The target was a bacterial protein of the DUF4286 family, possibly shown here as a single domain. The binder was an antibody Fv with a heavy chain (HC) and a light chain (LC), and numbering runs sequentially along each chain shown.

Target sequence: MSLYYIISCDAVPGEEENLDEFLSQRAVPFWVSQPGVRAVQVLGTILSDDSKRLIIIEVADLEDLERIQAQREHRHLRRQLLAYAGHATSQIYYTVAFVSAP

Starting binder sequence, HC then LC: VH: QVQLLQSGAELVRPGSSVKISCKASGYTFTNFVMHWVKQRPGQGLEWIGQIYLKRGRIHYNGNFRDKATLTADKSSSTAYMHLSSLTSEDSAVYFCARHLQLYGPFAYWGQGTLVTVSA VL: DIQMTQSPASLSVSVGETVTITCRASENIYASLIWYQQKQGKSPQLLVYAARRLADGVPSRFSGSGSGTQYSLKINSLQSEDFGSYYCQHSYKRPYTFGAGTKLEIK

Predicted starting complex, target first:
């Protein structure tokens, strides 16, 4: 079963496009290229303020996540995020239940 | 299915202008960024700029800021590129393109519009 | 602007051979590297994105690799439909520049 590293952040007002481009075109390629990463999603909101973003990174295990987080490139991308987004929070999740629809 | 259908070939004189259209179908037009790309014969691909109606944002490659103007019409789901003060250097095939998802690589391309600038 | 240096400019090879095309970025692009195939007279077609991810429908004989500033596209066991031009592109920051291209021709 995968672990899910989930980051929540809010775009600085006026930086919404730059945040989305950063997340989609810089952060996602970095994460998905790393051994042990199975998928990366970036989600926005509808029917509310269009400033919130949720980044969901599916990893094989904690060792893979820790190795990636120790990289200089990860620190650089984290610093870049702060140019476009306010305080980011993150958590590591495991699956309690999953069933796909037919 | 996502489709991008461009206007036909143009033969124009130096100093004139041309407006190329790119009609989108198969998706919610305003939700996706539309890109434009130039390809000169024997030379590679060059990114011109992008337009994003949802956010009202347009970005240009600096090399095209005084050459290209990007617009779009929501009601017809059509993007336009206006090229002004044409010279022989503007003779090329011009493509519109859309990302695979909301962002990312260009997965959907128009068929290209040949612009030929000659006497 | 980020410059993309693609090599070789052309290759003449036979069906069944394996080729490698390289692309170097002038700065770290963090795997934001895309490969396109373009057949004569056609639009570019997406092959690889995020350096290593094959687009849907792309045969497994294609593979992408690399990190930092150095990236490669490998085509194993070439088929007749693989001849054409190949371009890398970065999507790291505007402007999104392309490599000069590699023309792959039948020997």
């Amino acid at each position: 079963m995968s672990l899910y590293y989930i980051i929540s952040c809010d775009a600085v007002p006026g930086e919404e496009e730059n945040l989305d481009e950063f997340l989609s075109q810089r952060a996602v390629p970095f994460w998905v290229s790393q051994p042990g990463v199975r998928a990366v999603q970036v989600l926005g909101t509808i029917l509310s303020d269009d400033s919130k973003r949720l980044i969901i990174i599916e990893v094989a295990d904690l060792e893979d996540l820790e190795r990636i987080q120790a990289q200089r490139e990860h620190r650089h991308l984290r610093r870049q995020l702060l140019a476009y987004a306010g305080h980011a929070t993150s958590q590591i999740y495991y699956t309690v239940a999953f069933v796909s629809a037919p | 299915q996502v489709q991008l259908l461009q206007s036909g070939a143009e033969l124009v004189r130096p100093g004139s202008s041309v407006k190329i259209s790119c009609k989108a179908s198969g998706y919610t037009f305003t939700n996706f960024v539309m890109h434009w790309v130039k390809q000169r014969p024997g030379q590679g691909l060059e990114w011109i700029g992008q337009i994003y109606l949802k956010r009202g944002r347009i970005h240009y490659n600096g090399n095209f800021r005084d050459k290209a103007t990007l617009t779009a019409d929501k009601s017809s789901s059509t993007a336009y590129m206006h090229l002004s003060s044409l010279t022989s250097e503007d003779s090329a095939v011009y493509f519109c393109a859309r990302h695979l998802q909301l962002y990312g690589p260009f997965a959907y391309w128009g068929q290209g519009t040949l612009v030929t600038v000659s006497a | 602007d980020i410059q993309m240096t693609q090599s070789p400019a052309s290759l003449s090879v036979s069906v069944g051979e394996t080729v490698t095309i390289t692309c170097r970025a002038s700065e770290n692009i963090y795997a934001s590297l895309i490969w396109y195939q373009q057949k004569q007279g056609k639009s570019p077609q997406l092959l690889v994105y995020a350096a290593r991810r094959l687009a849907d429908g792309v045969p497994s004989r294609f593979s992408g690799s690399g990190s930092g500033t150095q990236y490669s596209l490998k085509i194993n066991s070439l088929q007749s439909e693989d001849f054409g031009s190949y371009y890398c592109q970065h999507s790291y920051k505007r402007p999104y520049t392309f490599g000069a291209g590699t023309k792959l021709e039948i020997k």

Every structure and binding effect described here was computed, not measured, and may be mistaken.

In the starting model, the antibody sat mainly across helices of the target. The HC covered an acidic stretch. Its Gln50 hydrogen-bonded to the target's Glu21, Arg55 formed a salt bridge with Asp50, and Arg57 formed one with Glu17. Tyr103 lay against Asp20, Glu21, Ser24 and Gln25. The LC covered the neighboring surface. Its Tyr30 rested on Phe30, Glu73, His76 and Leu77 of the target, while Ser32 and Ala50 met Pro29. LC Tyr92 contacted Arg26 and Gln80, and LC Arg94 formed a salt bridge with Glu21. This design was the first reference. Each variant below was compared with the reference of its moment, and replaced it only when it ranked higher.

## Variant 1: LC Arg53 to Ile

In CDR-L2, LC Arg53 was replaced by Ile. The variant was predicted to strengthen binding, and it became the new reference. The Arg side chain had hydrogen-bonded to the backbone of the target's Val32; Ile53 instead rested against Val32 itself. A likely reason is that a nonpolar side chain suits a nonpolar neighbor. Some contacts of HC Arg57 also shifted, from Gly14 and Glu17 toward Asn18.

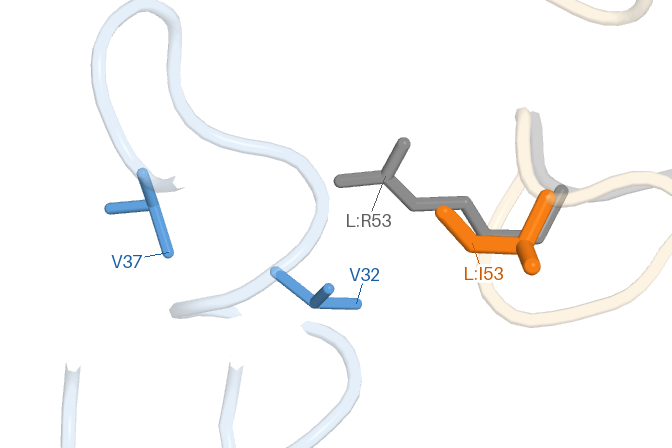
LC Arg53 to Ile beside the target's Val32 and Val37, with the old side chain in gray, the new one in orange and the target residues in blue. The close-ups each come from a single predicted structure, whose polar contacts are dashed; the description keeps to bonds found in a majority of the models.

## Variant 2: LC Ala50 to Tyr

Also in CDR-L2, LC Ala50 was replaced by Tyr. This variant ranked lower, so the reference was kept. Ala50 had made one small contact, with the target's Pro29. Tyr50 reached more: it lay against Val28, Pro29 and Val32, and its side chain hydrogen-bonded to the backbone of Ser24. Those additions did not translate into better predicted binding. Perhaps the much larger side chain was costly to fit here, though the contacts alone do not show it.

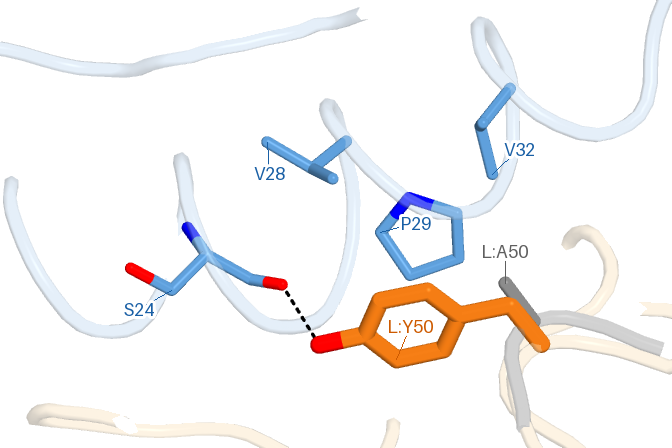
LC Ala50 to Tyr, with the target's Ser24, Val28, Pro29 and Val32.

## Variant 3: LC Ile53 to Arg and LC Tyr96 to Arg

Two LC replacements were combined: Ile53 went back to Arg, and Tyr96 in CDR-L3 became Arg. Together they were predicted to weaken binding greatly, and the reference stayed in place. Arg53 still lay against the target's Val32, as Ile53 had. At position 96, Tyr had only grazed Glu21 and Gln25, and Arg grazed Gln25 alone. HC Tyr103 also lost its contact with Gln25. These changes look too modest to explain so large a drop, and the pair cannot be separated.

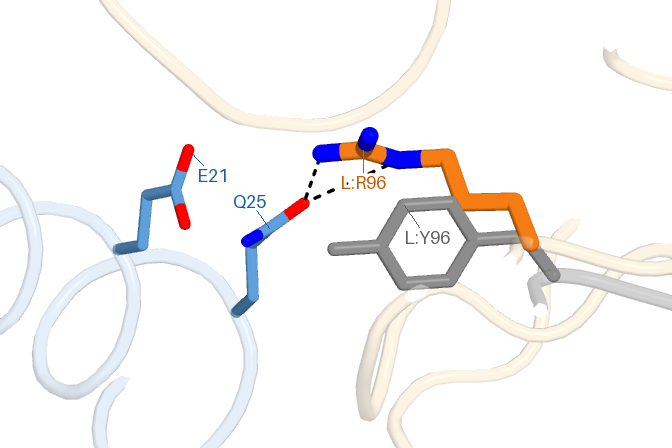
LC Tyr96 to Arg, with the target's Glu21 and Gln25.

## Variant 4: LC Ser32 to Thr and LC Lys93 to Tyr

Here LC Ser32 in CDR-L1 became Thr and LC Lys93 in CDR-L3 became Tyr. The pair was expected to hurt binding badly and was not carried forward. The Ser32 side chain had hydrogen-bonded to the backbone of the target's Gln25 while resting on Pro29. Thr32 kept the Pro29 contact and added Arg26, but the hydrogen bond was gone. Position 93 made only a fleeting contact with Arg26 before and after. The lost hydrogen bond may have contributed, but neither replacement was tested alone.

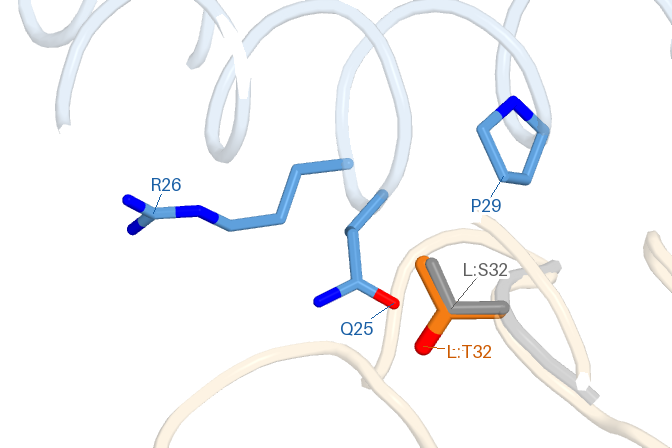
LC Ser32 to Thr, with the target's Gln25, Arg26 and Pro29.

## Variant 5: HC His99 to Thr and LC Ser91 to Gly

This variant joined HC His99 to Thr, in CDR-H3, with LC Ser91 to Gly, in CDR-L3. It ranked higher, and both replacements entered the new reference. HC His99 had touched the target's Gln25 only lightly, and Thr99 made no lasting contact. The LC Ser91 backbone had hydrogen-bonded to Gln25, and the Gly91 backbone did the same; that bond did not need the Ser side chain. Elsewhere, HC Gln50 regained its hydrogen bond to Glu21, while HC Arg55 lost a salt bridge with Glu17. The contacts do not make the source of the predicted gain clear, nor which replacement mattered more.

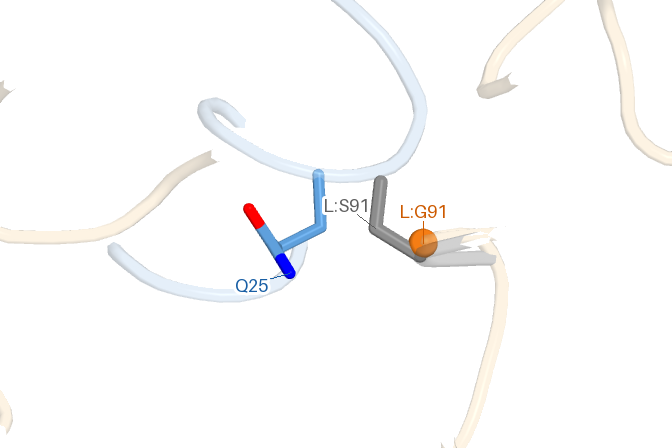
LC Ser91 to Gly, with the target's Gln25.

## Variant 6: HC Lys54 to Phe and HC Arg55 to Tyr

Two neighbors in CDR-H2 changed together: HC Lys54 to Phe and HC Arg55 to Tyr. Predicted binding was about the same, and the reference was retained. Neither Lys54 nor Phe54 held a steady contact with the target. Arg55 had rested on Glu16 and Glu17; Tyr55 did too, and added hydrogen bonds to the target's Asp20 and Arg53. HC His59 gained a hydrogen bond to Glu17. Why these extra bonds brought no predicted benefit is not evident from the contacts.

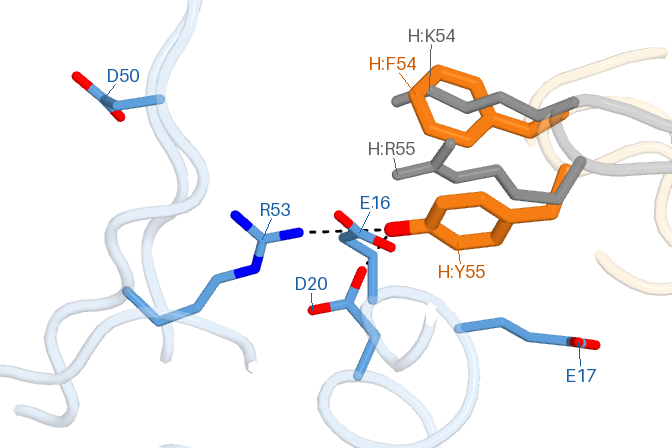
HC Arg55 to Tyr and HC Lys54 to Phe, with the target's Glu16, Glu17, Asp20, Asp50 and Arg53.

## Variant 7: LC Ala50 to Leu

LC Ala50 was replaced again, this time by Leu. The change was predicted to impair binding severely, so Ala50 remained. Leu50 still met the target's Pro29, as Ala had. The losses lay elsewhere: hydrogen bonds from HC Gln50 to Glu21, from the HC Gly104 backbone to Gln25, and from LC Asn28 to Glu73. As with Tyr50, the added bulk is a plausible cause, since Leu suits a nonpolar neighbor well enough in character.

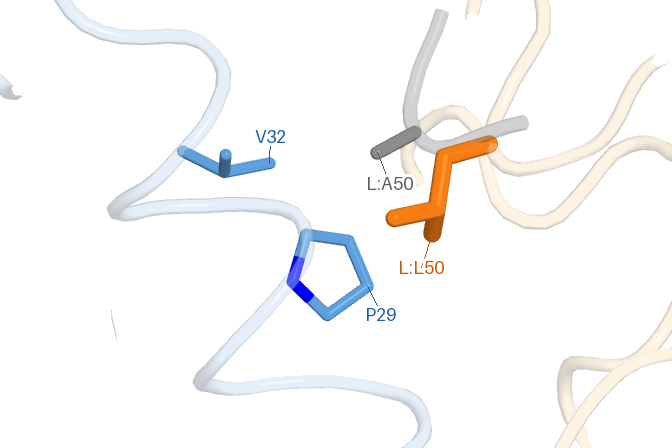
LC Ala50 to Leu, with the target's Pro29 and Val32.

## Variant 8: HC Tyr103 to His and LC Ser32 to His

One replacement was made in each chain: HC Tyr103 to His and LC Ser32 to His. The variant ranked far lower and was set aside. HC Tyr103 had lain across Asp20, Glu21, Ser24 and Gln25, with its side chain hydrogen-bonded to the backbone of Glu17. LC Ser32 had held the Gln25 backbone and met Pro29. Neither His could be placed reliably in the model, so its contacts cannot be described. Both original side chains were well engaged, and the loss cannot be divided between them.

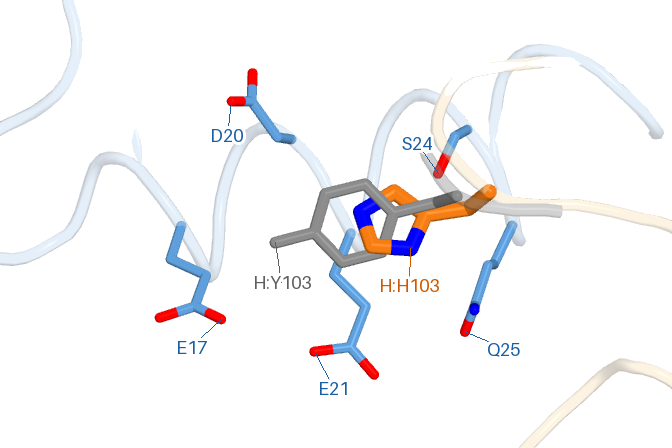
HC Tyr103 to His, with the target's Glu17, Asp20, Glu21, Ser24 and Gln25.

## Variant 9: HC Tyr52 to Phe and LC Tyr30 to Asp

HC Tyr52 in CDR-H2 became Phe, and LC Tyr30 in CDR-L1 became Asp. Together they were expected to hurt binding, and the reference did not change. HC Tyr52 had rested on the target's Glu17; Phe52 made no lasting contact. LC Asp30 kept the backbone hydrogen bond to Phe30 but lost the broad side-chain contact with Phe30, Glu73, His76 and Leu77. A short, negatively charged side chain is probably a poor substitute for an aromatic one beside Phe30, Leu77 and the acidic Glu73. The share owed to HC Phe52 remains unknown.

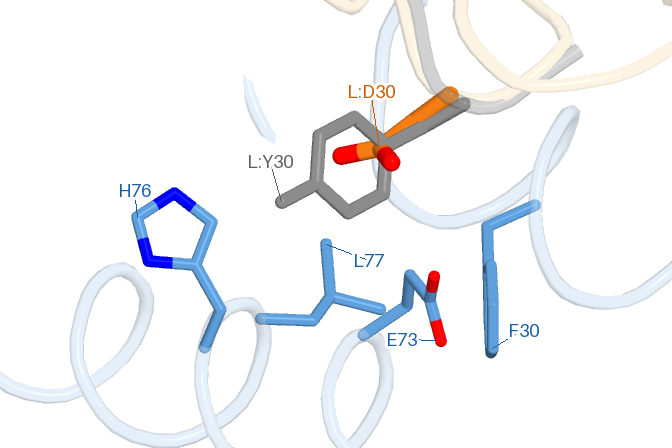
LC Tyr30 to Asp, with the target's Phe30, Glu73, His76 and Leu77.

## Variant 10: LC Tyr92 to Leu

In CDR-L3, LC Tyr92 was replaced by Leu. Binding was predicted to weaken, and Tyr92 was kept. Tyr92 had rested on the target's Arg26, hydrogen-bonded to it through its backbone, and formed another hydrogen bond with Gln80. Leu92 retained only the contact with Arg26. Losing the aromatic ring may have left this part of the interface less well filled. Hydrogen bonds from the backbones of HC Gly104 and LC Tyr30 also disappeared.

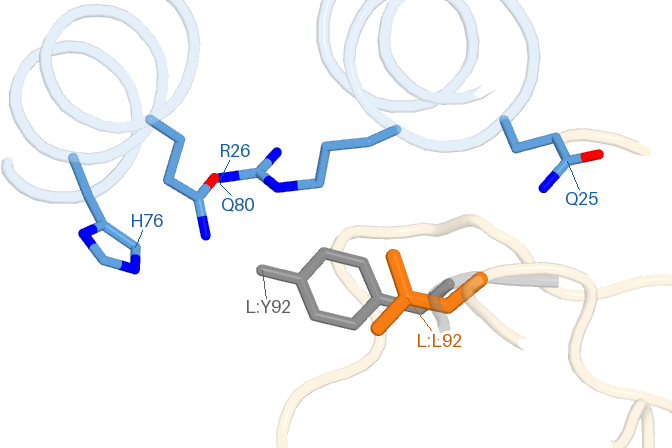
LC Tyr92 to Leu, with the target's Gln25, Arg26, His76 and Gln80.

## Variant 11: HC Tyr103 to Glu

HC Tyr103 was replaced by Glu, with no other change. The variant was predicted to impair binding by a large margin, and Tyr103 stayed. Glu103 still met Asp20 and Ser24 but lost the contact with Gln25 and the hydrogen bond to the Glu17 backbone. It also put a negative charge close to the target's Glu21. Repulsion between like charges is the likeliest reason for the drop. Backbone hydrogen bonds to Gln25 from HC Gly104 and LC Gly91 were lost as well.

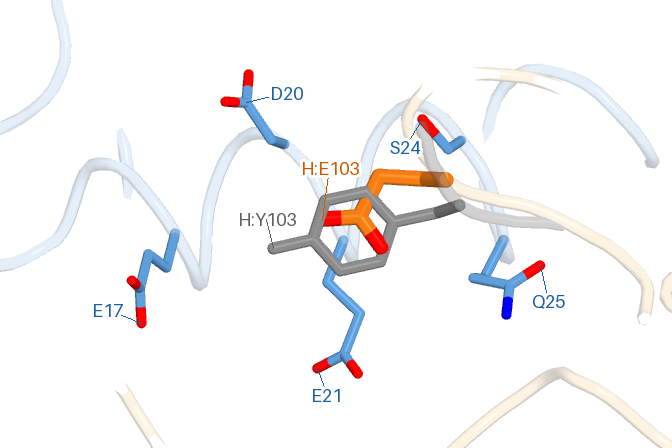
HC Tyr103 to Glu, with the target's Glu17, Asp20, Glu21, Ser24 and Gln25.

## Variant 12: LC Arg52 to Asn

LC Arg52, in CDR-L2, was replaced by Asn. The variant ranked level with the reference, which was left unchanged. The Arg52 side chain had hydrogen-bonded to the backbones of Val32 and Ser33 on the target and rested on Ser33. Asn52 gave up the bond to Val32 but kept the rest. Being polar too, the shorter side chain could apparently do most of the same work.

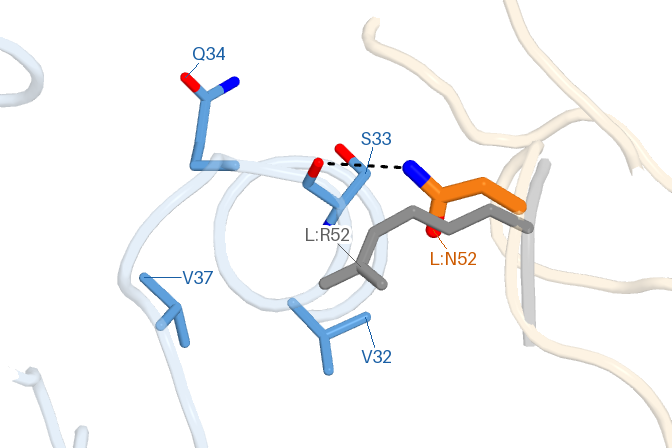
LC Arg52 to Asn, with the target's Val32, Ser33, Gln34 and Val37.

## Variant 13: HC Tyr52 to Asn and HC Arg55 to Tyr

Two CDR-H2 replacements were paired: HC Tyr52 to Asn and HC Arg55 to Tyr. The variant was predicted to improve binding, and both changes passed into the new reference. Tyr52 had only rested on the target's Glu17; Asn52 did so and hydrogen-bonded to it. Tyr55 kept its neighbors Glu16 and Glu17 and gained hydrogen bonds to Asp20 and Arg53. HC Lys54, unchanged here, formed a salt bridge with Asp50, although it also sat near the like-charged Arg53 of the target. In exchange, HC Arg57 lost its salt bridge with Glu17. The new polar contacts plausibly helped, but the two replacements cannot be credited separately.

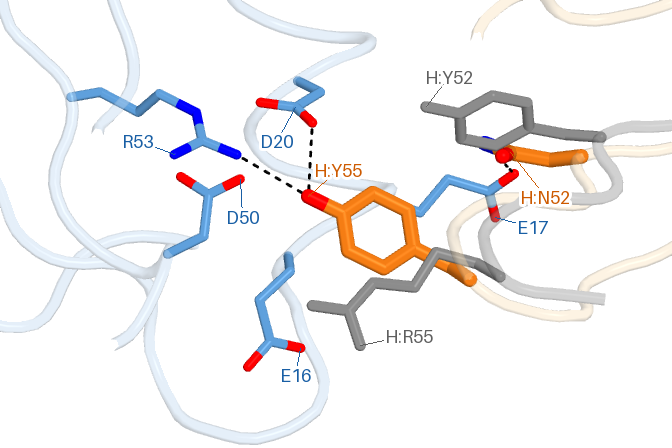
HC Arg55 to Tyr and HC Tyr52 to Asn, with the target's Glu16, Glu17, Asp20, Asp50 and Arg53.

## Variant 14: LC Tyr92 to Trp

LC Tyr92 was replaced by another aromatic residue, Trp. No real change in binding was predicted, and Tyr92 was retained. Trp92 kept the backbone hydrogen bond to the target's Arg26. It lost the hydrogen bond to Gln80 but lay against Gln80 and Leu77 as well as Arg26. The broad aromatic surface probably made up for the missing bond, which fits the poorer prediction for Leu92.

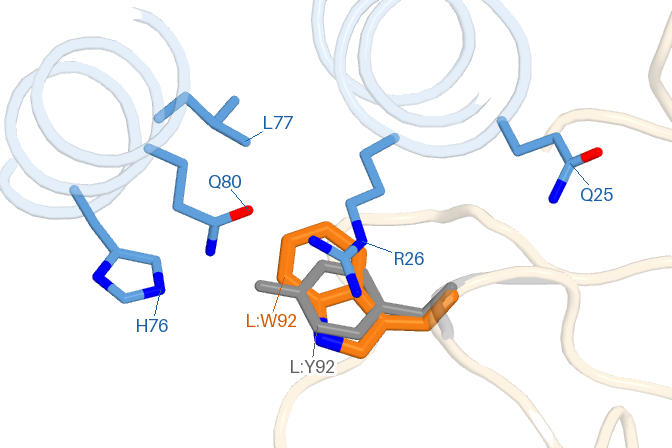
LC Tyr92 to Trp, with the target's Gln25, Arg26, His76, Leu77 and Gln80.

## Variant 15: HC Tyr55 to Arg and LC Ile53 to Arg

Two earlier replacements were reversed together: HC Tyr55 to Arg and LC Ile53 to Arg. The double reversal ranked lower, and the reference held. HC Arg55 still rested on Glu16 and Glu17 and formed a salt bridge with Asp50, but the hydrogen bonds to the target's Asp20 and Arg53 were lost. So was the salt bridge between HC Lys54 and Asp50. LC Arg53 continued to touch Val32. One salt bridge may simply have replaced another while hydrogen bonds were lost, but the two reversals were not separated.

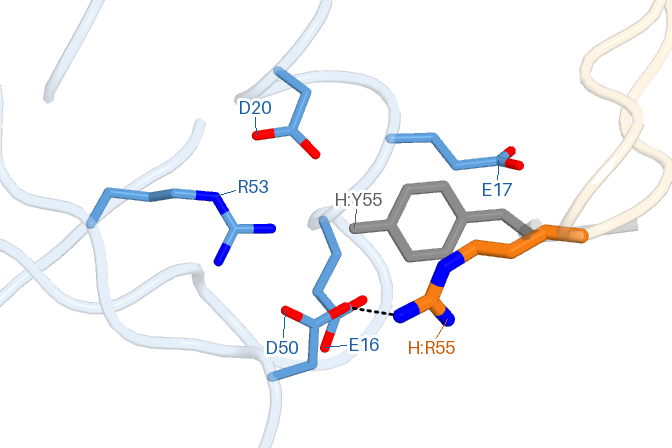
HC Tyr55 to Arg, with the target's Glu16, Glu17, Asp20, Asp50 and Arg53.

The best design overall was therefore the reference set by variant 13. It differed from the starting binder by HC Tyr52 to Asn, HC Arg55 to Tyr, HC His99 to Thr, LC Arg53 to Ile and LC Ser91 to Gly. It ranked far higher than the start, and its interface was modelled with confidence.

Final binder sequence, HC then LC: VH: QVQLLQSGAELVRPGSSVKISCKASGYTFTNFVMHWVKQRPGQGLEWIGQINLKYGRIHYNGNFRDKATLTADKSSSTAYMHLSSLTSEDSAVYFCARTLQLYGPFAYWGQGTLVTVSA VL: DIQMTQSPASLSVSVGETVTITCRASENIYASLIWYQQKQGKSPQLLVYAARILADGVPSRFSGSGSGTQYSLKINSLQSEDFGSYYCQHGYKRPYTFGAGTKLEIK

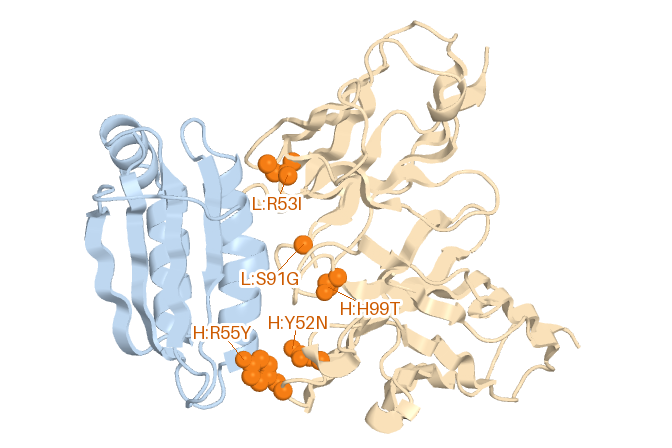
The whole final complex, with the target in pale blue, the binder in pale orange and the side chains that differ from the start as orange spheres.

## What this target wants from a binder

The predictions favored an HC that meets the acidic stretch from Glu16 to Glu21 with polar, aromatic and positively charged side chains. Tyr at HC 103 appeared central: Glu there ranked far lower on its own, and His did so alongside a second change. Added negative charge at that position is best avoided. In CDR-H2, Asn52 and Tyr55 were favored as a pair, with Lys54 able to reach Asp50. Tyr55 combined with Phe54 had brought no gain.

On the LC, position 50 favored the small Ala, since both Tyr and Leu ranked lower when tested alone. Position 92 favored an aromatic residue, with Tyr and Trp about equal and Leu worse. Ile was preferred to Arg at position 53, beside Val32, while position 52 accepted either Arg or Asn. Ser32, Tyr30 and Tyr96 also seemed worth keeping, but more tentatively, because each was changed only together with another residue. The same doubt applies to the gain from HC Thr99 and LC Gly91.

A broader caution comes from LC Tyr50: more contacts did not guarantee better predicted binding. On this surface, a side chain's size and charge had to suit its neighbors too.